Design review: a minibinder for a copper(I)-binding protein

The target was a copper(I)-binding protein from Propionibacteriales.

Target sequence: MLSSRIGRGLAAGLVAVTLPVLAGCSSSGTQVAYTPSDGVWTNHGNLRLRNVVAVAPREGEATLVGTIFNNGSGADALTGVRVPGGQAKVGSGTVPLPARGVAVLGDTTSLGTAVPTTLTGAGLKPGLAVPVTFRFQRAGTVRLDILVVPRRGIWATVPPPGGGPKPRLPSKPLPG

Starting binder: SEAKQRFEKIKAYATLILSGKATVEDLNGLDEDIKLNVKEAVAVVQKMPGLSEKSEEEIAKILEQPVKDILNQ

A model of the two together, with the target as the first chain:
Amino acid sequence: MLSSRIGRGLAAGLVAVTLPVLAGCSSSGTQVAYTPSDGVWTNHGNLRLRNVVAVAPREGEATLVGTIFNNGSGADALTGVRVPGGQAKVGSGTVPLPARGVAVLGDTTSLGTAVPTTLTGAGLKPGLAVPVTFRFQRAGTVRLDILVVPRRGIWATVPPPGGGPKPRLPSKPLPG
Amino acid sequence: SEAKQRFEKIKAYATLILSGKATVEDLNGLDEDIKLNVKEAVAVVQKMPGLSEKSEEEIAKILEQPVKDILNQ
Repeated sequence: MLSSRIGRGLAAGLVAVTLPVLAGCSSSGTQVAYTPSDGVWTNHGNLRLRNVVAVAPREGEATLVGTIFNNGSGADALTGVRVPGGQAKVGSGTVPLPARGVAVLGDTTSLGTAVPTTLTGAGLKPGLAVPVTFRFQRAGTVRLDILVVPRRGIWATVPPPGGGPKPRLPSKPLPG
Repeated sequence: SEAKQRFEKIKAYATLILSGKATVEDLNGLDEDIKLNVKEAVAVVQKMPGLSEKSEEEIAKILEQPVKDILNQ
């Protein structure tokens, strides 16, 4: 009954991405990233985009998930998202980013209530990366290659893209 | 050093939030840059598969590289 002694929380889960990779990375040949998830991160001016991923319940549509931090002293706003050959809807069209604020996209987390998001386009297939462009009122344009993941496992609770009844309202966006 | 203290503080608060022992409200009173760095570290790690089964020690170790990268920006 080996499982009876696993209550210490140091179970086989120590095969976590970071542990075996770090042990192997002491060689000079390859530096393996510590990245613990499929999300992309980048900086653009005072904005920090973190854990950005497209969660597809089916081919051709996805919820844009991610967290945007405004480390600046001035307010900004996400004013557009573009998918080549497709469309994107993010909240009511503008997502405020107050100074020192945080915006949570697509999936509510401990960091805040999500702004609803919808991406459509033929390239939104699980397993592919799709170039997505973010437009900010002050910071300008940021382009990312975002991984498309199936709406399963840890992504299973992500709300599907804006498919709810038209009169239904999303949870209120986080101001920041 | 102050840099090492900042690193350890961010890692500690992010660990507590990721383990469910603290919330973002518990960051009130921290320097604004540290609060944002803690939230950023949480955002990077929070969707890691199997995270809910990990101990605080394991979460803190997972956070080391993300926190270093956040601070080197």

All structures and outcomes here were predicted by a model, and no binding was measured.

The first mutant, E40->R, Q46->A and P66->S, ranked far worse than the starting binder. In helix 2, E40 had formed salt bridges with target R48 and R50, while binder Q46 and P66 had rested against target T109 and Y34, respectively. The mutant could not be placed reliably, plausibly because the new arginine faced two like charges.

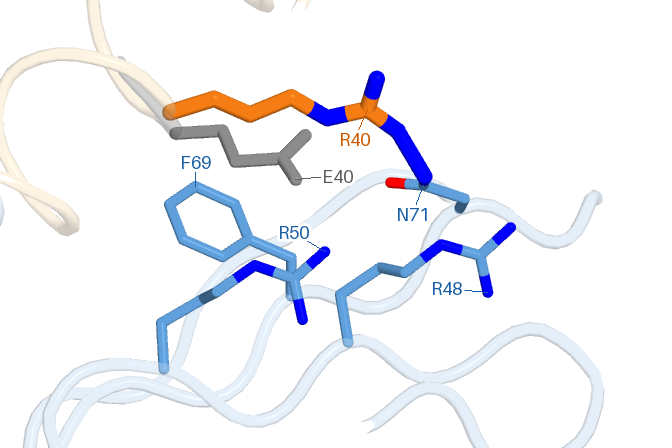
E40->R beside target R48, R50 and F69, with the old side chain gray, the new one orange and target residues blue. The close-ups each come from a single predicted structure, whose polar contacts are dashed; the discussion ignores those that don't recur across predictions.

M48->A with P66->R also ranked far worse. Loop residue M48 had contacted target P36, and P66 in helix 3 had met target Y34. Disturbing these nonpolar contacts may have mattered, but the new arrangement was too uncertain to tell.

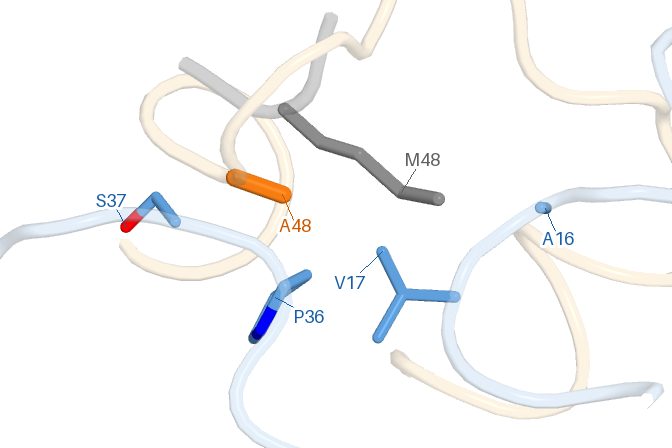
M48->A laid onto the earlier pose, near target P36 and S37.

P49->S with K61->R left the ranking about level, and neither was kept. Loop residue P49 had grazed target P36 and I154, and serine grazed only I154. Binder position 61, in helix 3, had no lasting contact either way.

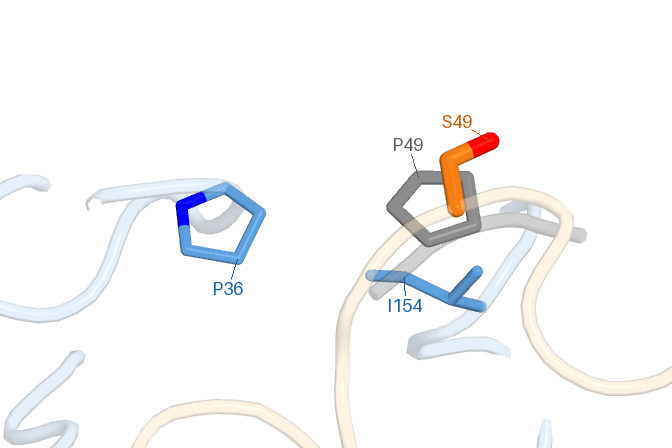
P49->S beside target P36 and I154.

Pairing P49->I with E58->H gave a far worse ranking. P49 had only brushed the target and E58, in helix 3, had no steady partner, so the contacts did not explain why the placement became unreliable.

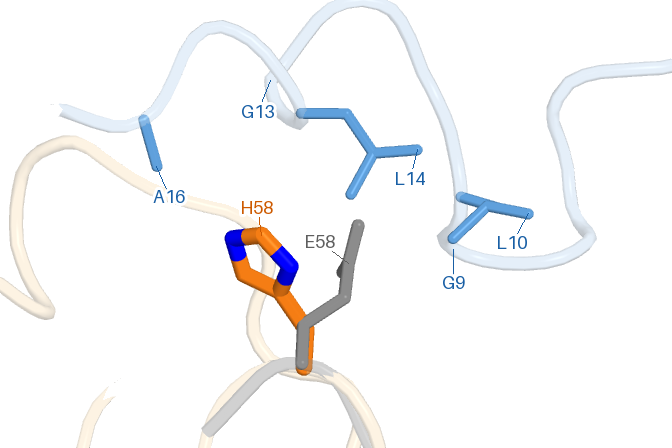
E58->H laid onto the earlier pose, with target L10, L14 and A16.

The mutant carrying K39->R and S55->I ranked far worse. K39 in helix 2 had lain against target F69 and L111, whereas loop residue S55 had no regular contact. No dependable complex emerged; perhaps lysine's slender chain suited that hydrophobic patch better than arginine's broad tip.

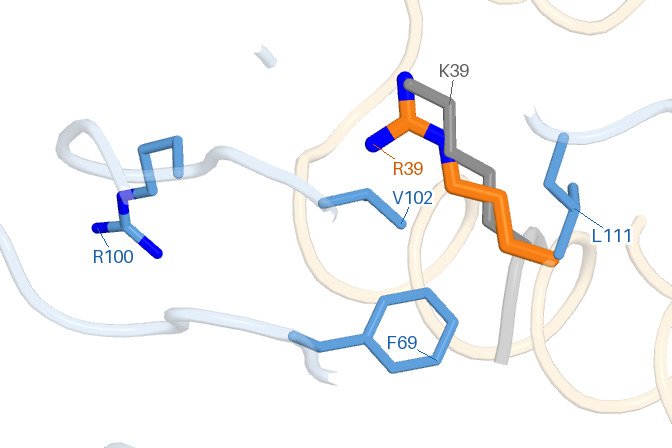
K39->R laid onto the earlier pose, near target F69 and L111.

K47->R with K61->E ranked far better and became the best design so far. Like lysine, R47 in the loop after helix 2 formed a salt bridge with target D107 and leaned on target W155. E61 had no steady contact. The binder shifted, bringing its V44 against target Y34. Arginine's flat end may suit the tryptophan ring, although neither edit was tested alone.

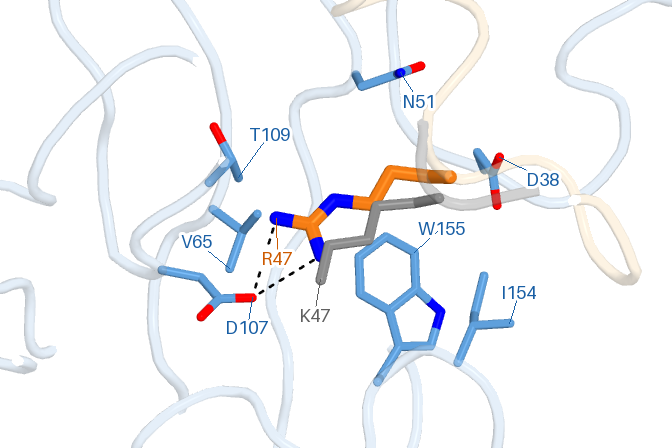
K47->R among target N51, D107 and W155.

Together, D33->Y, R47->Q and D69->V ranked far worse than that design. The edits removed the charges that paired binder D33 with target R100 and binder R47 with target D107, along with the group through which D69 now hydrogen-bonded to target Y34. Any of these losses could have left the pose unresolved.

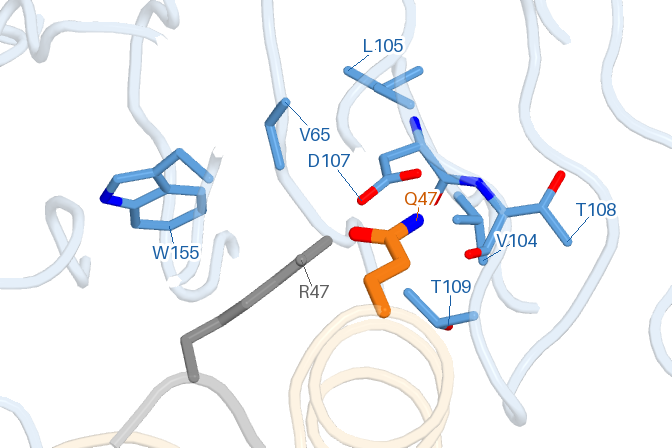
R47->Q laid onto the earlier pose, near target D107 and W155.

With K39->Y and D69->H, the binder ranked worse. Y39 retained target F69 and L111 and reached V102, while H69 exchanged target T30 and Y34 for packing and a hydrogen bond with W41. Binder R47 settled against target D107, but binder V44 lost target Y34. The new contacts apparently did not make up for the old.

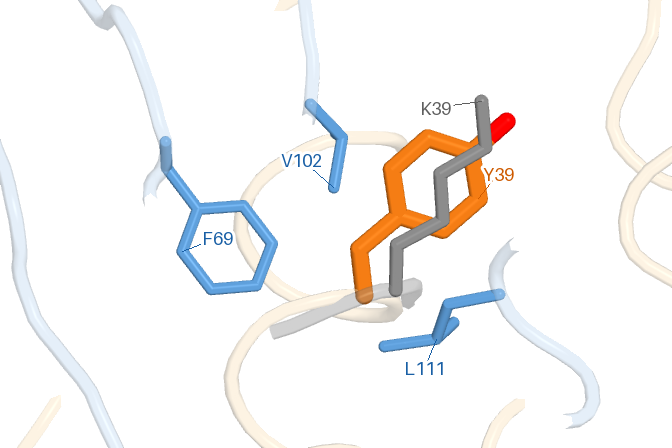
K39->Y beside target F69, V102 and L111.

E40->L with R47->V ranked far worse. Nonpolar side chains could not maintain the salt bridges from E40 to target R48 and R50, or from R47 to target D107, a likely reason that no trustworthy pose appeared.

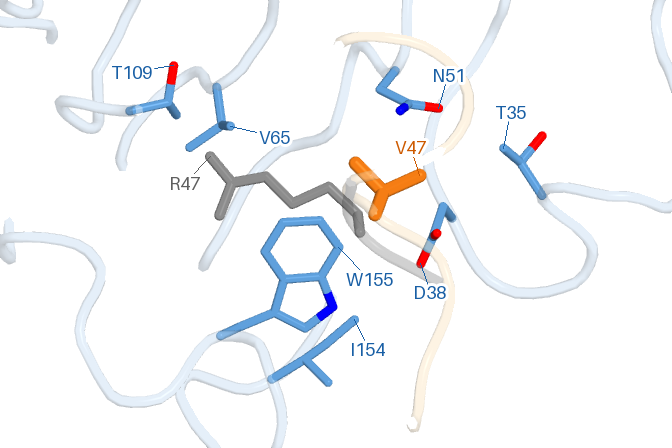
R47->V laid onto the earlier pose, near target N51, V65 and W155.

E40->R returned alongside V45->I, and again the ranking was far worse. Placement was uncertain. Since V45 in helix 2 had only skimmed target N51, the charge reversal facing target R48 and R50 was the stronger suspect.

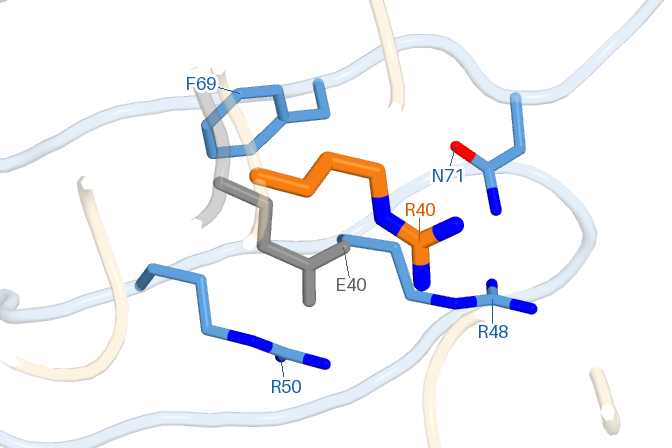
E40->R with target R48, R50, F69 and N71.

The combination I17->M, L36->F and P49->M ranked far worse. In helix 2, F36 kept leucine's contacts with target N71 and R100 and added R48, F69 and N70; both methionines stayed marginal. The binder moved, pressing its R47 against target D107 and its I70 against target W41. The larger ring may have forced a less favorable fit despite touching more surface.

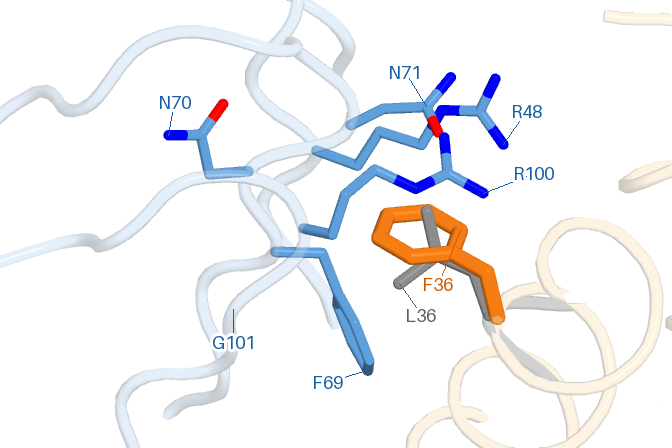
L36->F near target R48, F69, N71 and R100, with the old binder laid onto the new pose.

E25->W, K39->V and Q73->E produced a mutant that ranked far worse. Terminal Q73 had hydrogen-bonded to target N43 and R50, K39 had covered target F69 and L111, and loop residue E25 had lacked a steady partner. Glutamate lacks the amide's hydrogen-bond donor and valine has less reach than lysine, but without a reliable structure these explanations remained tentative.

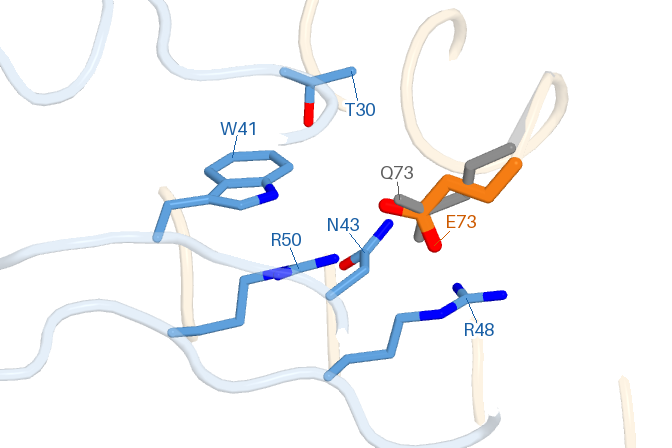
Q73->E laid onto the earlier pose, near target N43, R48 and R50.

The loop edits T23->D and V24->T ranked about the same as the best design so far and were dropped. Although the pose shifted, binder position 23 remained unengaged and T24 preserved valine's contact with target L111, consistent with their similar shapes.

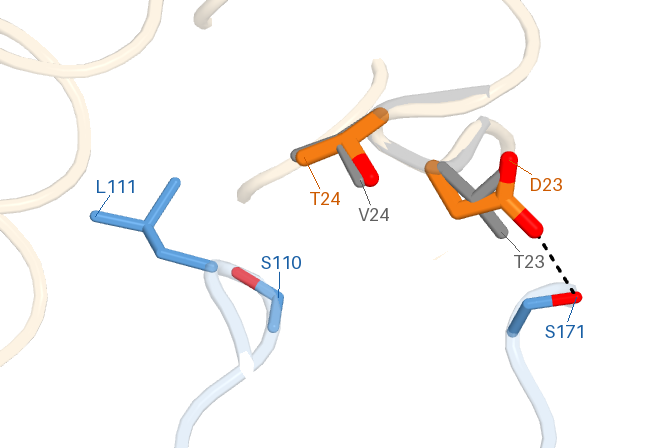
V24->T and T23->D near target S110 and L111, with the old binder laid onto the new pose.

Q5->E with D69->I ranked better, and both were carried forward. Binder position 5, in helix 1, made no lasting contact before or after. I69 gave up target T30 and the hydrogen bond to Y34, instead nestling against the Y34 and W41 rings. As the binder shifted, its I70 met target W41, its R47 packed against target D107, and its V44 left target Y34. Nonpolar packing on the rings plausibly helped.

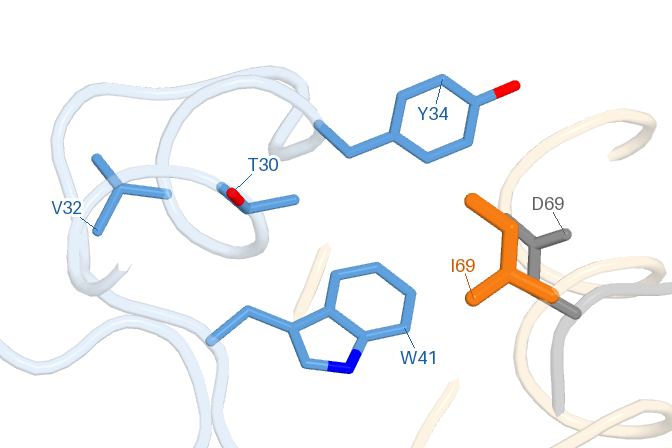
D69->I among target T30, Y34 and W41.

Adding P49->L and I70->W made the design rank far worse. By now P49 sat against target I154 and I70 against target W41. Larger side chains may have crowded these sites, though no credible pose was available to check.

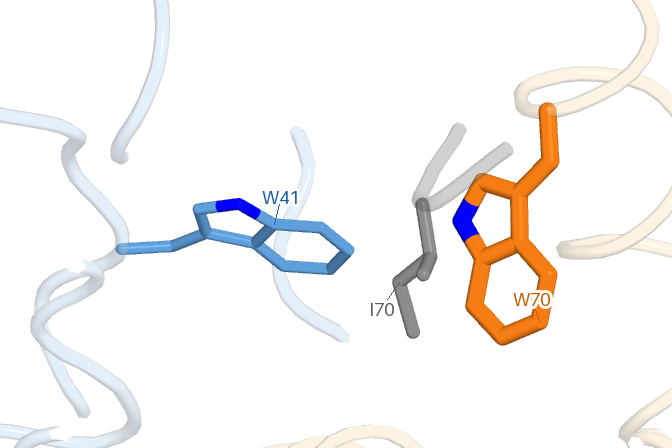
I70->W laid onto the earlier pose, beside target W41.

R47->Y, P66->E and the reversion I69->D ranked better and were retained. Y47 kept target N51 and W155, added V65, and replaced the salt bridge to D107 with a hydrogen bond. E66 hydrogen-bonded to target Y34, where proline had only brushed W41, and D69 had no steady contact. In the shifted pose, binder M48 met target Y34, P49 moved from target I154 to T35, and binder K54 hydrogen-bonded to the backbone of target A33. Binder Q65 and I70 lost target Y34 and W41, respectively. Tyrosine's ring and hydroxyl seemed suited to its mixed site, but no single edit could be credited.

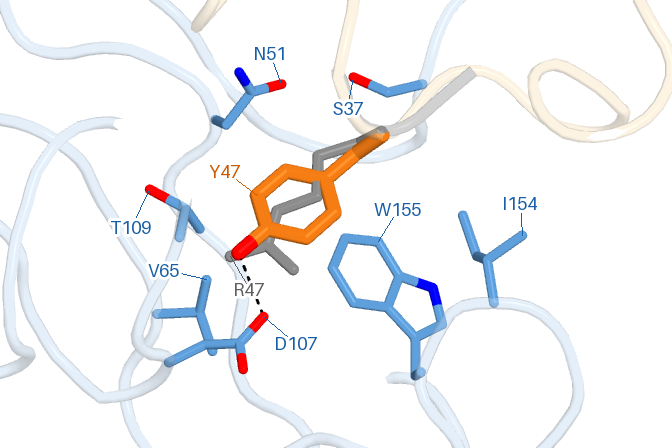
R47->Y among target N51, V65, D107 and W155, with the old binder laid onto the new pose.

That mutant was the best overall, ranking far better than the start with a confidently predicted interface. Its net edits were Q5->E, K47->Y, K61->E and P66->E.

Final binder: SEAKERFEKIKAYATLILSGKATVEDLNGLDEDIKLNVKEAVAVVQYMPGLSEKSEEEIAEILEQEVKDILNQ

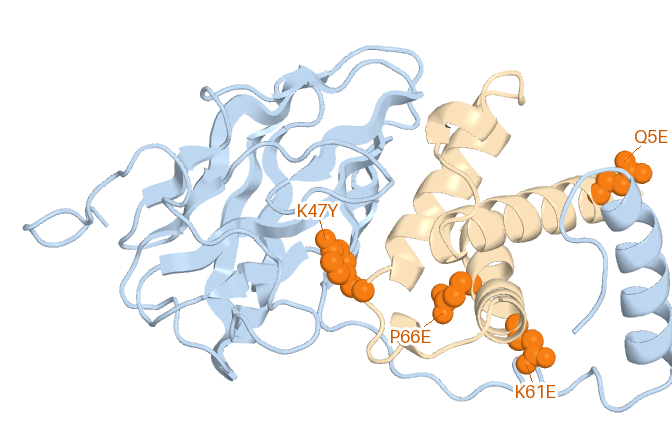
The final complex, with the target pale blue, the binder pale orange and side chains that differ from the start as orange spheres.

The predictions favored an interface built on helix 2, with acidic D33 and E40 facing target R100, R48 and R50, L36 and small A43 against target F69, and K39 and V42 against target L111. At binder position 47, they favored arginine or tyrosine, each able to lie against target W155 while bonding to D107. Toward the binder's end, the preferred design offered E66 to target Y34, nonpolar I62 to target V32 and Y34, and the Q73 amide to target N43 and R50. The predictions disfavored mutants that removed the binder's acids at 33 or 40, replaced K39 or Q73, put glutamine or valine at 47, or added bulk at 36, 49 or 70, though each such edit came with others.